Client: The target is a VOC domain-containing protein: MALKWYTVVVDCRDPQAQAHWWAEALDWTVVYDTPDEAVAVPRYALEGPEHEEDPDAWMRRGQGLVFVPVPEGKEVKNRLHLDLAPHTSQDRDAEIQRLLDLGASHVDVGQTEADTFTVLADPEGNEFCVLSSRDG

The starting minibinder is: QLRFPYDLRQMRFDLAIAFARAAKRGADALERVKRRLESLLREAERYRREHPGEGGAEVERFIRFLEHQIRAAREEIERLR

Co-folded model of the target and the binder:
Amino acid sequence: MALKWYTVVVDCRDPQAQAHWWAEALDWTVVYDTPDEAVAVPRYALEGPEHEEDPDAWMRRGQGLVFVPVPEGKEVKNRLHLDLAPHTSQDRDAEIQRLLDLGASHVDVGQTEADTFTVLADPEGNEFCVLSSRDG
Amino acid sequence: QLRFPYDLRQMRFDLAIAFARAAKRGADALERVKRRLESLLREAERYRREHPGEGGAEVERFIRFLEHQIRAAREEIERLR
Repeated sequence: MALKWYTVVVDCRDPQAQAHWWAEALDWTVVYDTPDEAVAVPRYALEGPEHEEDPDAWMRRGQGLVFVPVPEGKEVKNRLHLDLAPHTSQDRDAEIQRLLDLGASHVDVGQTEADTFTVLADPEGNEFCVLSSRDG
Repeated sequence: QLRFPYDLRQMRFDLAIAFARAAKRGADALERVKRRLESLLREAERYRREHPGEGGAEVERFIRFLEHQIRAAREEIERLR
């Protein structure tokens, strides 16, 4: 069994606003909410026992996003980004519009109209992709 | 088991999740988490007194976290009862 991908730490200017934005975007919940640090986790991370003794069940618990303040702004494209994907039962265009209405923006990082993914940025300019619909 | 003072960042994440789980279960569960937070706060304050300068910013961050969560627990228990 390998190491568990436990969290992604997101440096940001406004941890509280970023945590709430990403929680709304992902339908996650904010479990810690201060100017010094904010934390969002999937709703299903709150299910089950506090201590999981089955390693396979423990490995399947969701990751978290941790938001911490830094004084510098983003100046160049991120070298890592999240890929989000709709299930085939969802309306992909409606989901993209919902993210735009929440404050995401379209960004151009060299993709073309032939690409099947859509590139957006969060309110602080962190790029992420919305992939084609899938069920696998 | 989380080990003070070596696992402070990890403890904050895990305690925040434990708080949120307990809040879904009800006031009695959250009361148990609040007592756990209070015990950790006493331990962290004792450590700070007994090891001045050691752990520095991380110990102070942990104390602020515990104080915040204890206040949040009191408020939520009142809403649930």

Consultant: All structures and binding outcomes here are computed predictions, not measurements.

Client: Round one is D14E+R64E. The binder's D14, on helix 1, hydrogen-bonds to target Y6, and its R64, on helix 3, forms a salt bridge with target D36. Is predicted binding better afterward, or not?

Consultant: Not. It's worse, and the variant has no reliable placement on the target. Glutamate at 64 probably repels D36, while the longer side chain at 14 may misalign the hydrogen bond. The start remains the working design.

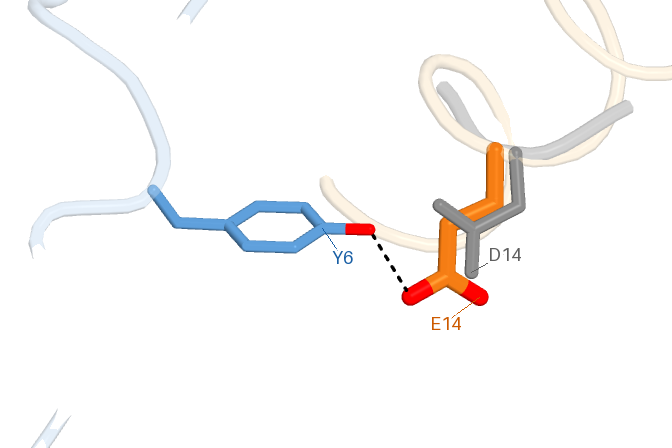
D14E beside target Y6, with the old side chain gray, the new one orange and the target blue. Dashes in these pictures mark polar contacts in a single prediction; the description keeps to bonds found in a majority of the models.

Client: Next is R21S+F65Q+Q69D. Binder R21, on helix 1, hydrogen-bonds to the target's A45 backbone and touches its L46, near its like-charged R61. On helix 3, F65 and Q69 rest against target Y32. Has predicted binding improved over the working design?

Consultant: No, it has declined sharply, leaving the new contacts uncertain. Serine is probably too short to reach that backbone, and the more polar pair may cover Y32's ring poorly.

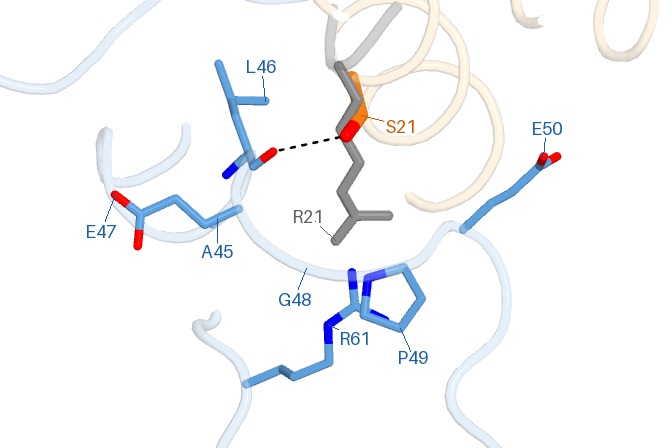
R21S with target A45 through E50 and R61.

Client: In A20E+K24R+Q69M, helix 1's A20 starts against target V31 and L46, K24 against L46, and Q69 against Y32. Does this sacrifice binding strength?

Consultant: Yes, predicted strength is sacrificed. All three new residues keep the same partners, so the contacts don't explain it. One possibility is the cost of placing a charged glutamate against hydrophobic V31 and L46.

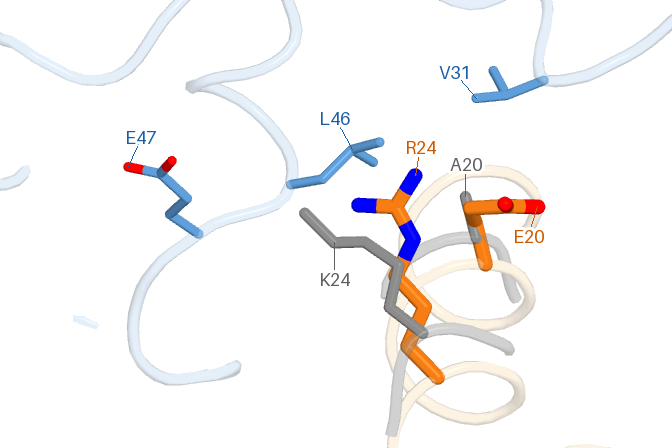
A20E+K24R with target V31, L46 and E47.

Client: A20E+Q69M changes those same contacts with target V31, L46 and Y32, but leaves binder K24 alone. Claim: it binds about as well as the working design. True or false?

Consultant: False; it is predicted to bind worse, with no dependable pose. So the loss doesn't require K24R. I suspect the glutamate, but its effect isn't separated from Q69M.

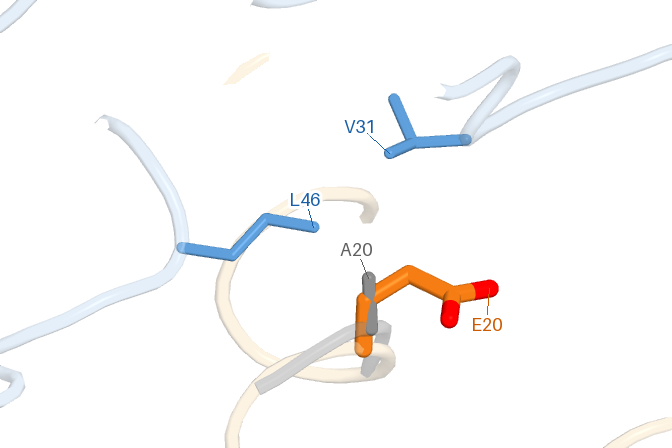
A20E with target V31 and L46.

Client: Binder I17, on helix 1, touches target V41; R64 pairs with target D36; and H68, on helix 3, lies against target Y32 and T34. True or false: I17A+R64Y+H68Q would cost some binding.

Consultant: True, much of the predicted binding is lost, and no clear pose emerges. Alanine may leave a hydrophobic gap, tyrosine cannot form the salt bridge, and glutamine lacks histidine's ring. Any of these could contribute.

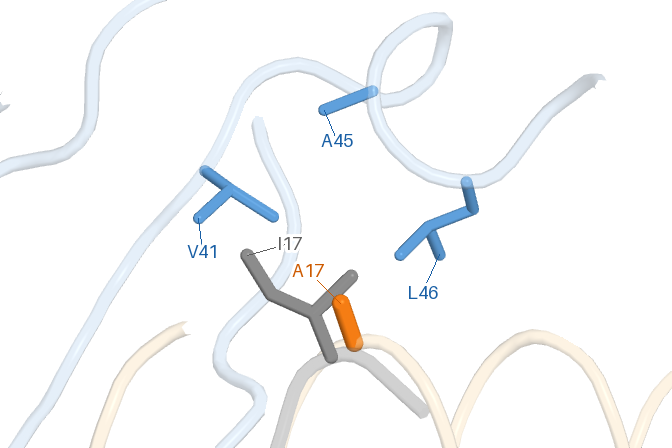
I17A laid onto the earlier design's pose, with target V41, A45 and L46.

Client: Binder R9, on helix 1, only grazes target V9, while F65 sits on target Y32. Is binding better after R9E+F65Y, or not?

Consultant: Not. It's predicted to be far worse, with the placement unresolved. Reversing the charge may be unfavorable at a site containing target D36 and E37, or the added hydroxyl may lose water without finding a partner.

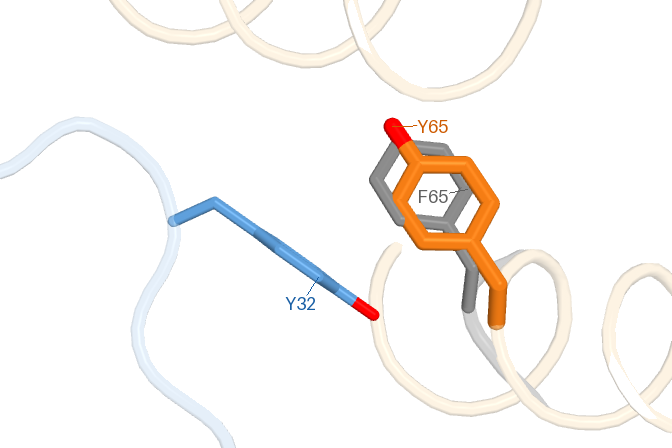
F65Y with target Y32.

Client: Now F13K+I17H. Binder F13, on helix 1, nestles among target Y6, T7, V39, V41, G64 and V66, and I17 also meets V41. Compared with the working design, has binding improved?

Consultant: No, computed binding has declined steeply, and the new contacts can't be assigned. This largely hydrophobic patch probably suits neither a charged lysine nor a polar histidine.

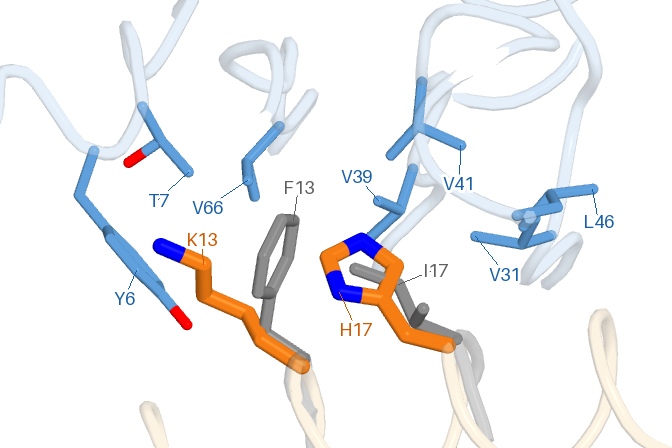
F13K+I17H laid onto the earlier design's pose, with target residues including Y6, V39, V41 and V66.

Client: R21E+H68Y replaces the arginine that meets target A45 and L46 near target R61, and the histidine on target Y32 and T34. Does it sacrifice binding strength?

Consultant: Yes, a great deal in the prediction, and no pose is trustworthy. Glutamate might seem a good match for target R61, but its side chain cannot donate arginine's hydrogen bond to the backbone. That loss, or crowding by tyrosine, may be responsible.

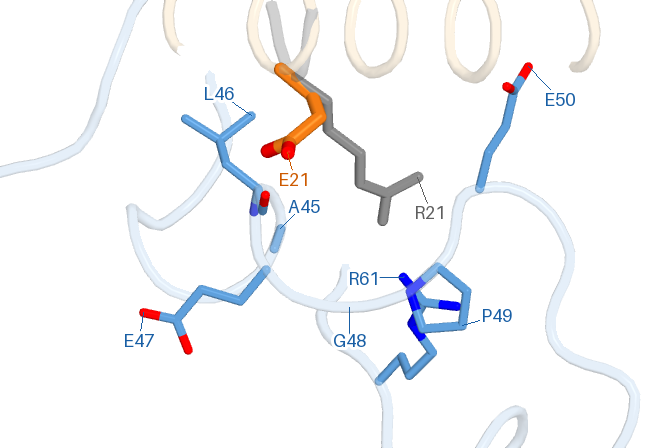
R21E with target A45 through E50 and R61.

Client: F13M+A20I+F65M alters the binder's ring in the hydrophobic patch, its alanine against target V31 and L46, and its ring on target Y32. Claim: this variant and the working design bind about equally. True or false?

Consultant: False; it is expected to bind far worse, and its position is uncertain. Flexible methionines may substitute poorly for flat rings, and branched isoleucine may be too bulky at 20. Hydrophobicity alone seems insufficient.

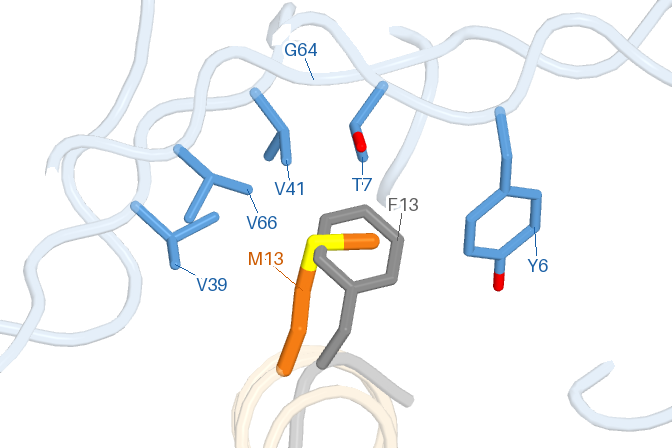
F13M with target Y6, T7, V39, V41, G64 and V66.

Client: F13Y+F62M changes that same ring at 13, plus a helix 3 residue with no lasting target contact. True or false: it would cost some binding.

Consultant: False; it gains predicted binding and becomes the working design. Y13 keeps phenylalanine's contacts and adds a hydrogen bond to the target's G64 backbone. Binder R9, D14 and A18 also settle against target V9, Y6 and E50, respectively. A hydroxyl anchoring the retained ring is the likely reason, though F62M may contribute.

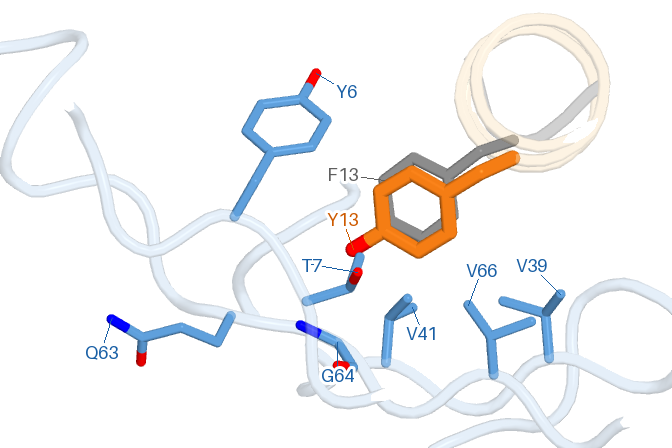
F13Y with target residues including Y6, V39, G64 and V66.

Client: Next is Y6G+Q10A+A16I. The binder's own Y6, in a loop, has no stable target contact. On helix 1, Q10 touches the target's Y6 and A16 its V31. Is predicted binding better, or not?

Consultant: Better, yes, and all three replacements carry forward. I16 reaches both target V31 and Y32, while G6 and A10 make no persistent contact. Binder R9, Y13 and D14 lose their packing against target V9, V41 and Y6, respectively. Isoleucine plausibly fills spare hydrophobic space, but its share isn't isolated.

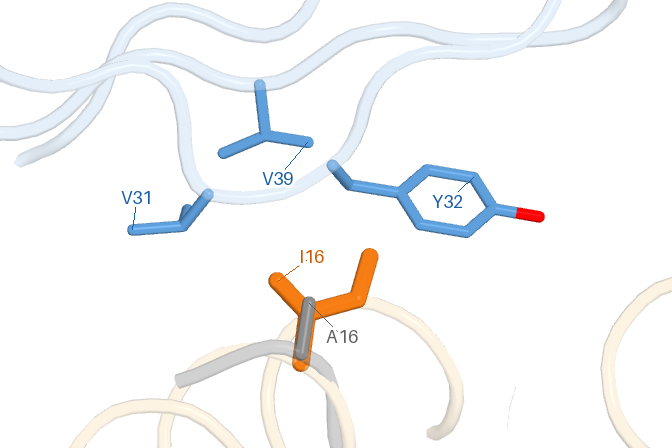
A16I with target V31, Y32 and V39.

Client: I17L+F19A+K24R is all on helix 1. I17 now only brushes target V31, V41 and L46, F19 has no regular target partner, and K24 leans on target L46. Has binding improved over the working design?

Consultant: No, modelled binding is on a par, so the working design stays. L17 and Y13 close onto target V41, H68 gains contact with target Y32, R24 keeps L46, and A19 remains unengaged. The added contacts bring no evident net benefit.

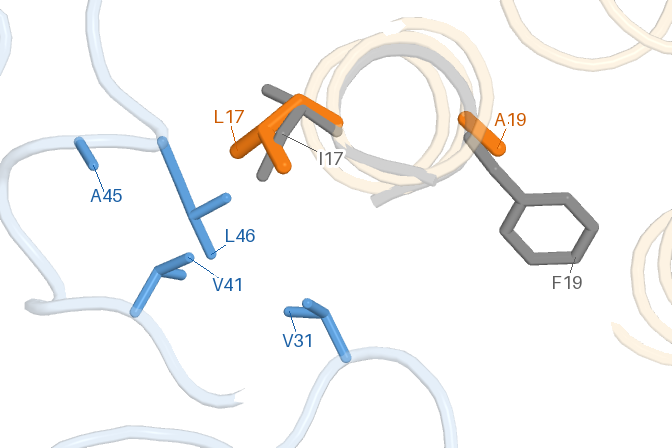
I17L+F19A with target V31, V41, A45 and L46.

Client: Binder R9 skims target V9, I16 covers target V31 and Y32, and R36, on helix 2, forms a salt bridge with target E50. Does R9K+I16M+R36H sacrifice binding strength?

Consultant: No, predicted strength is preserved, though the variant isn't adopted. K9 still skims V9, and M16 shifts to target Y32 and V39. H36 loses the salt bridge, and binder R25 loses its hydrogen bond to the target's G48 backbone. New packing by Y13 and I17 on target V41, and H68 on Y32, may compensate.

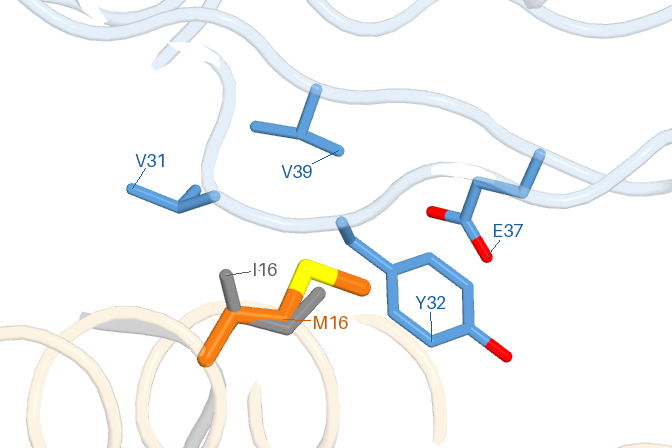
I16M with target V31, Y32, E37 and V39.

Client: In D7S+I17L+H51N, the binder's loop residues D7 and H51 start without consistent target contacts, and I17 lightly touches target V31, V41 and L46. Claim: this variant and the working design bind about equally. True or false?

Consultant: False; it is predicted to bind better and becomes the working design. L17 and Y13 fit against target V41, and R9 regains target V9, while S7 and N51 remain unengaged. Leucine's shape may suit V41, but I17L also appeared in a round with no gain, so the accompanying replacements seem to matter.

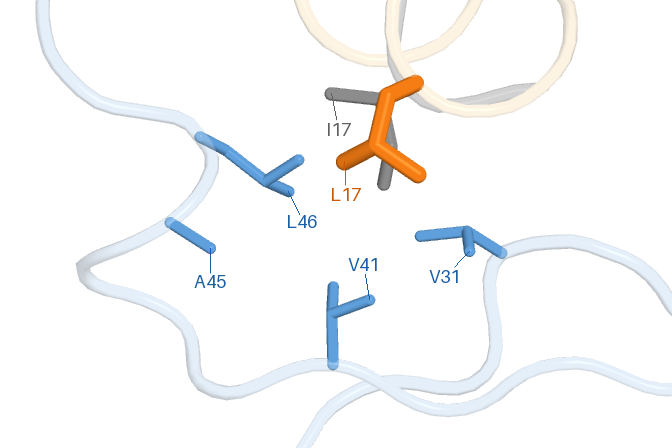
I17L with target V31, V41, A45 and L46.

Client: On helix 1, R12 forms a salt bridge with target E37, I16 meets target V31 and Y32, and R21 holds the target's A45 backbone and L46. True or false: R12V+I16V+R21K would cost some binding.

Consultant: True, the predicted loss is large. V12 touches target Y32 and E37, and V16 touches V31, Y32 and V39. K21 keeps L46 and stays near target R61, but hydrogen-bonds to the target's P49 backbone instead. E37 loses its salt bridges with both position 12 and the binder's own R61. Leaving that acid unpaired is a plausible cause, as is the shifted hydrogen bond.

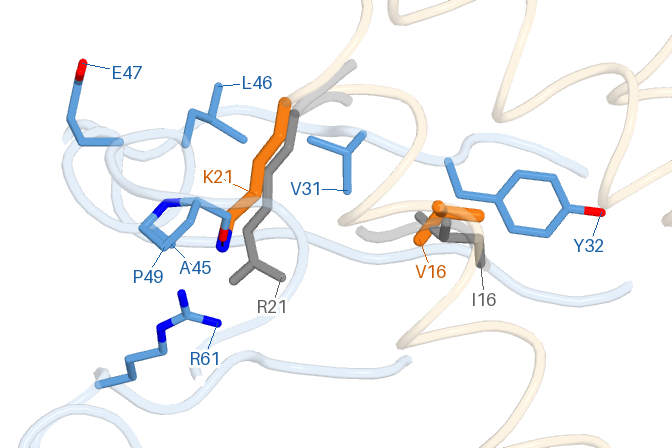
R21K+I16V with target residues including V31, Y32, A45, L46 and P49.

Client: Binder Y13 fills the hydrophobic patch and bonds to the target's G64 backbone, while D14 touches and hydrogen-bonds to target Y6. Is binding better after Y13F+D14N, or not?

Consultant: Not. It's predicted to be far worse. F13 keeps the packing but loses the backbone hydrogen bond, while N14 retains aspartate's contacts. This again suggests the hydroxyl matters, although removing the charge at 14 could also hurt.

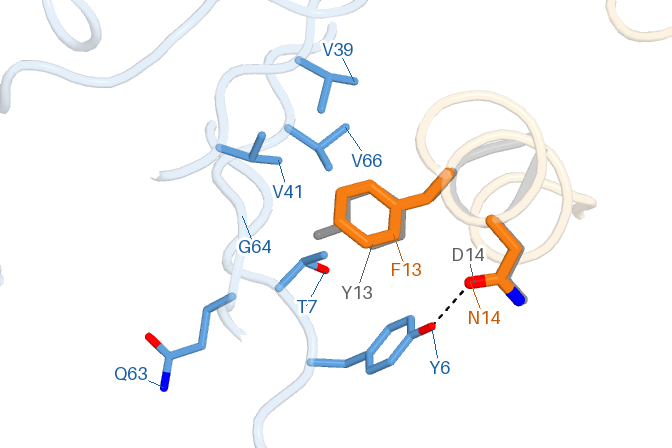
Y13F+D14N with target residues including Y6, V41, G64 and V66.

Client: Which design is best overall?

Consultant: The one from round fourteen, carrying Y6G+D7S+Q10A+F13Y+A16I+I17L+H51N+F62M. It is predicted to bind far better than the start, with a confidently modelled interface: QLRFPGSLRAMRYDLILAFARAAKRGADALERVKRRLESLLREAERYRRENPGEGGAEVERMIRFLEHQIRAAREEIERLR

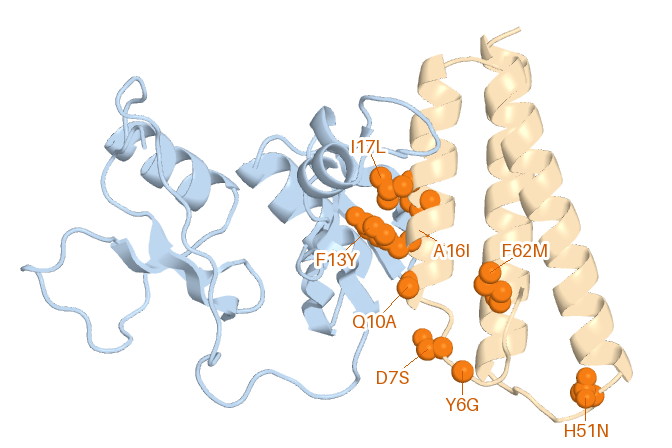
The final complex, with the target pale blue, the binder pale orange and side chains that differ from the start as orange spheres.

Client: What does this target want from a binder?

Consultant: The predictions favor hydrophobic packing along helix 1, supported by hydrogen bonds and salt bridges, though grouped replacements make individual roles inferences. At the center is tyrosine at 13, filling the patch around target V39, V41 and V66 and bonding to the G64 backbone. Beside it, they favor a sizable hydrophobic residue at 16, either isoleucine or methionine, leucine at 17 and small alanine at 20.

Around that core, they favor keeping D14 for target Y6, R21 for the target's A45 backbone, and arginines at 12, 61 and 64 for target E37 and D36. Helix 3's F65, H68 and Q69 cover target Y32 and T34. They disfavor combinations that remove the ring at 13 or its hydroxyl, put charge against the hydrophobic surface, or replace binder R12, R21, R64 or F65.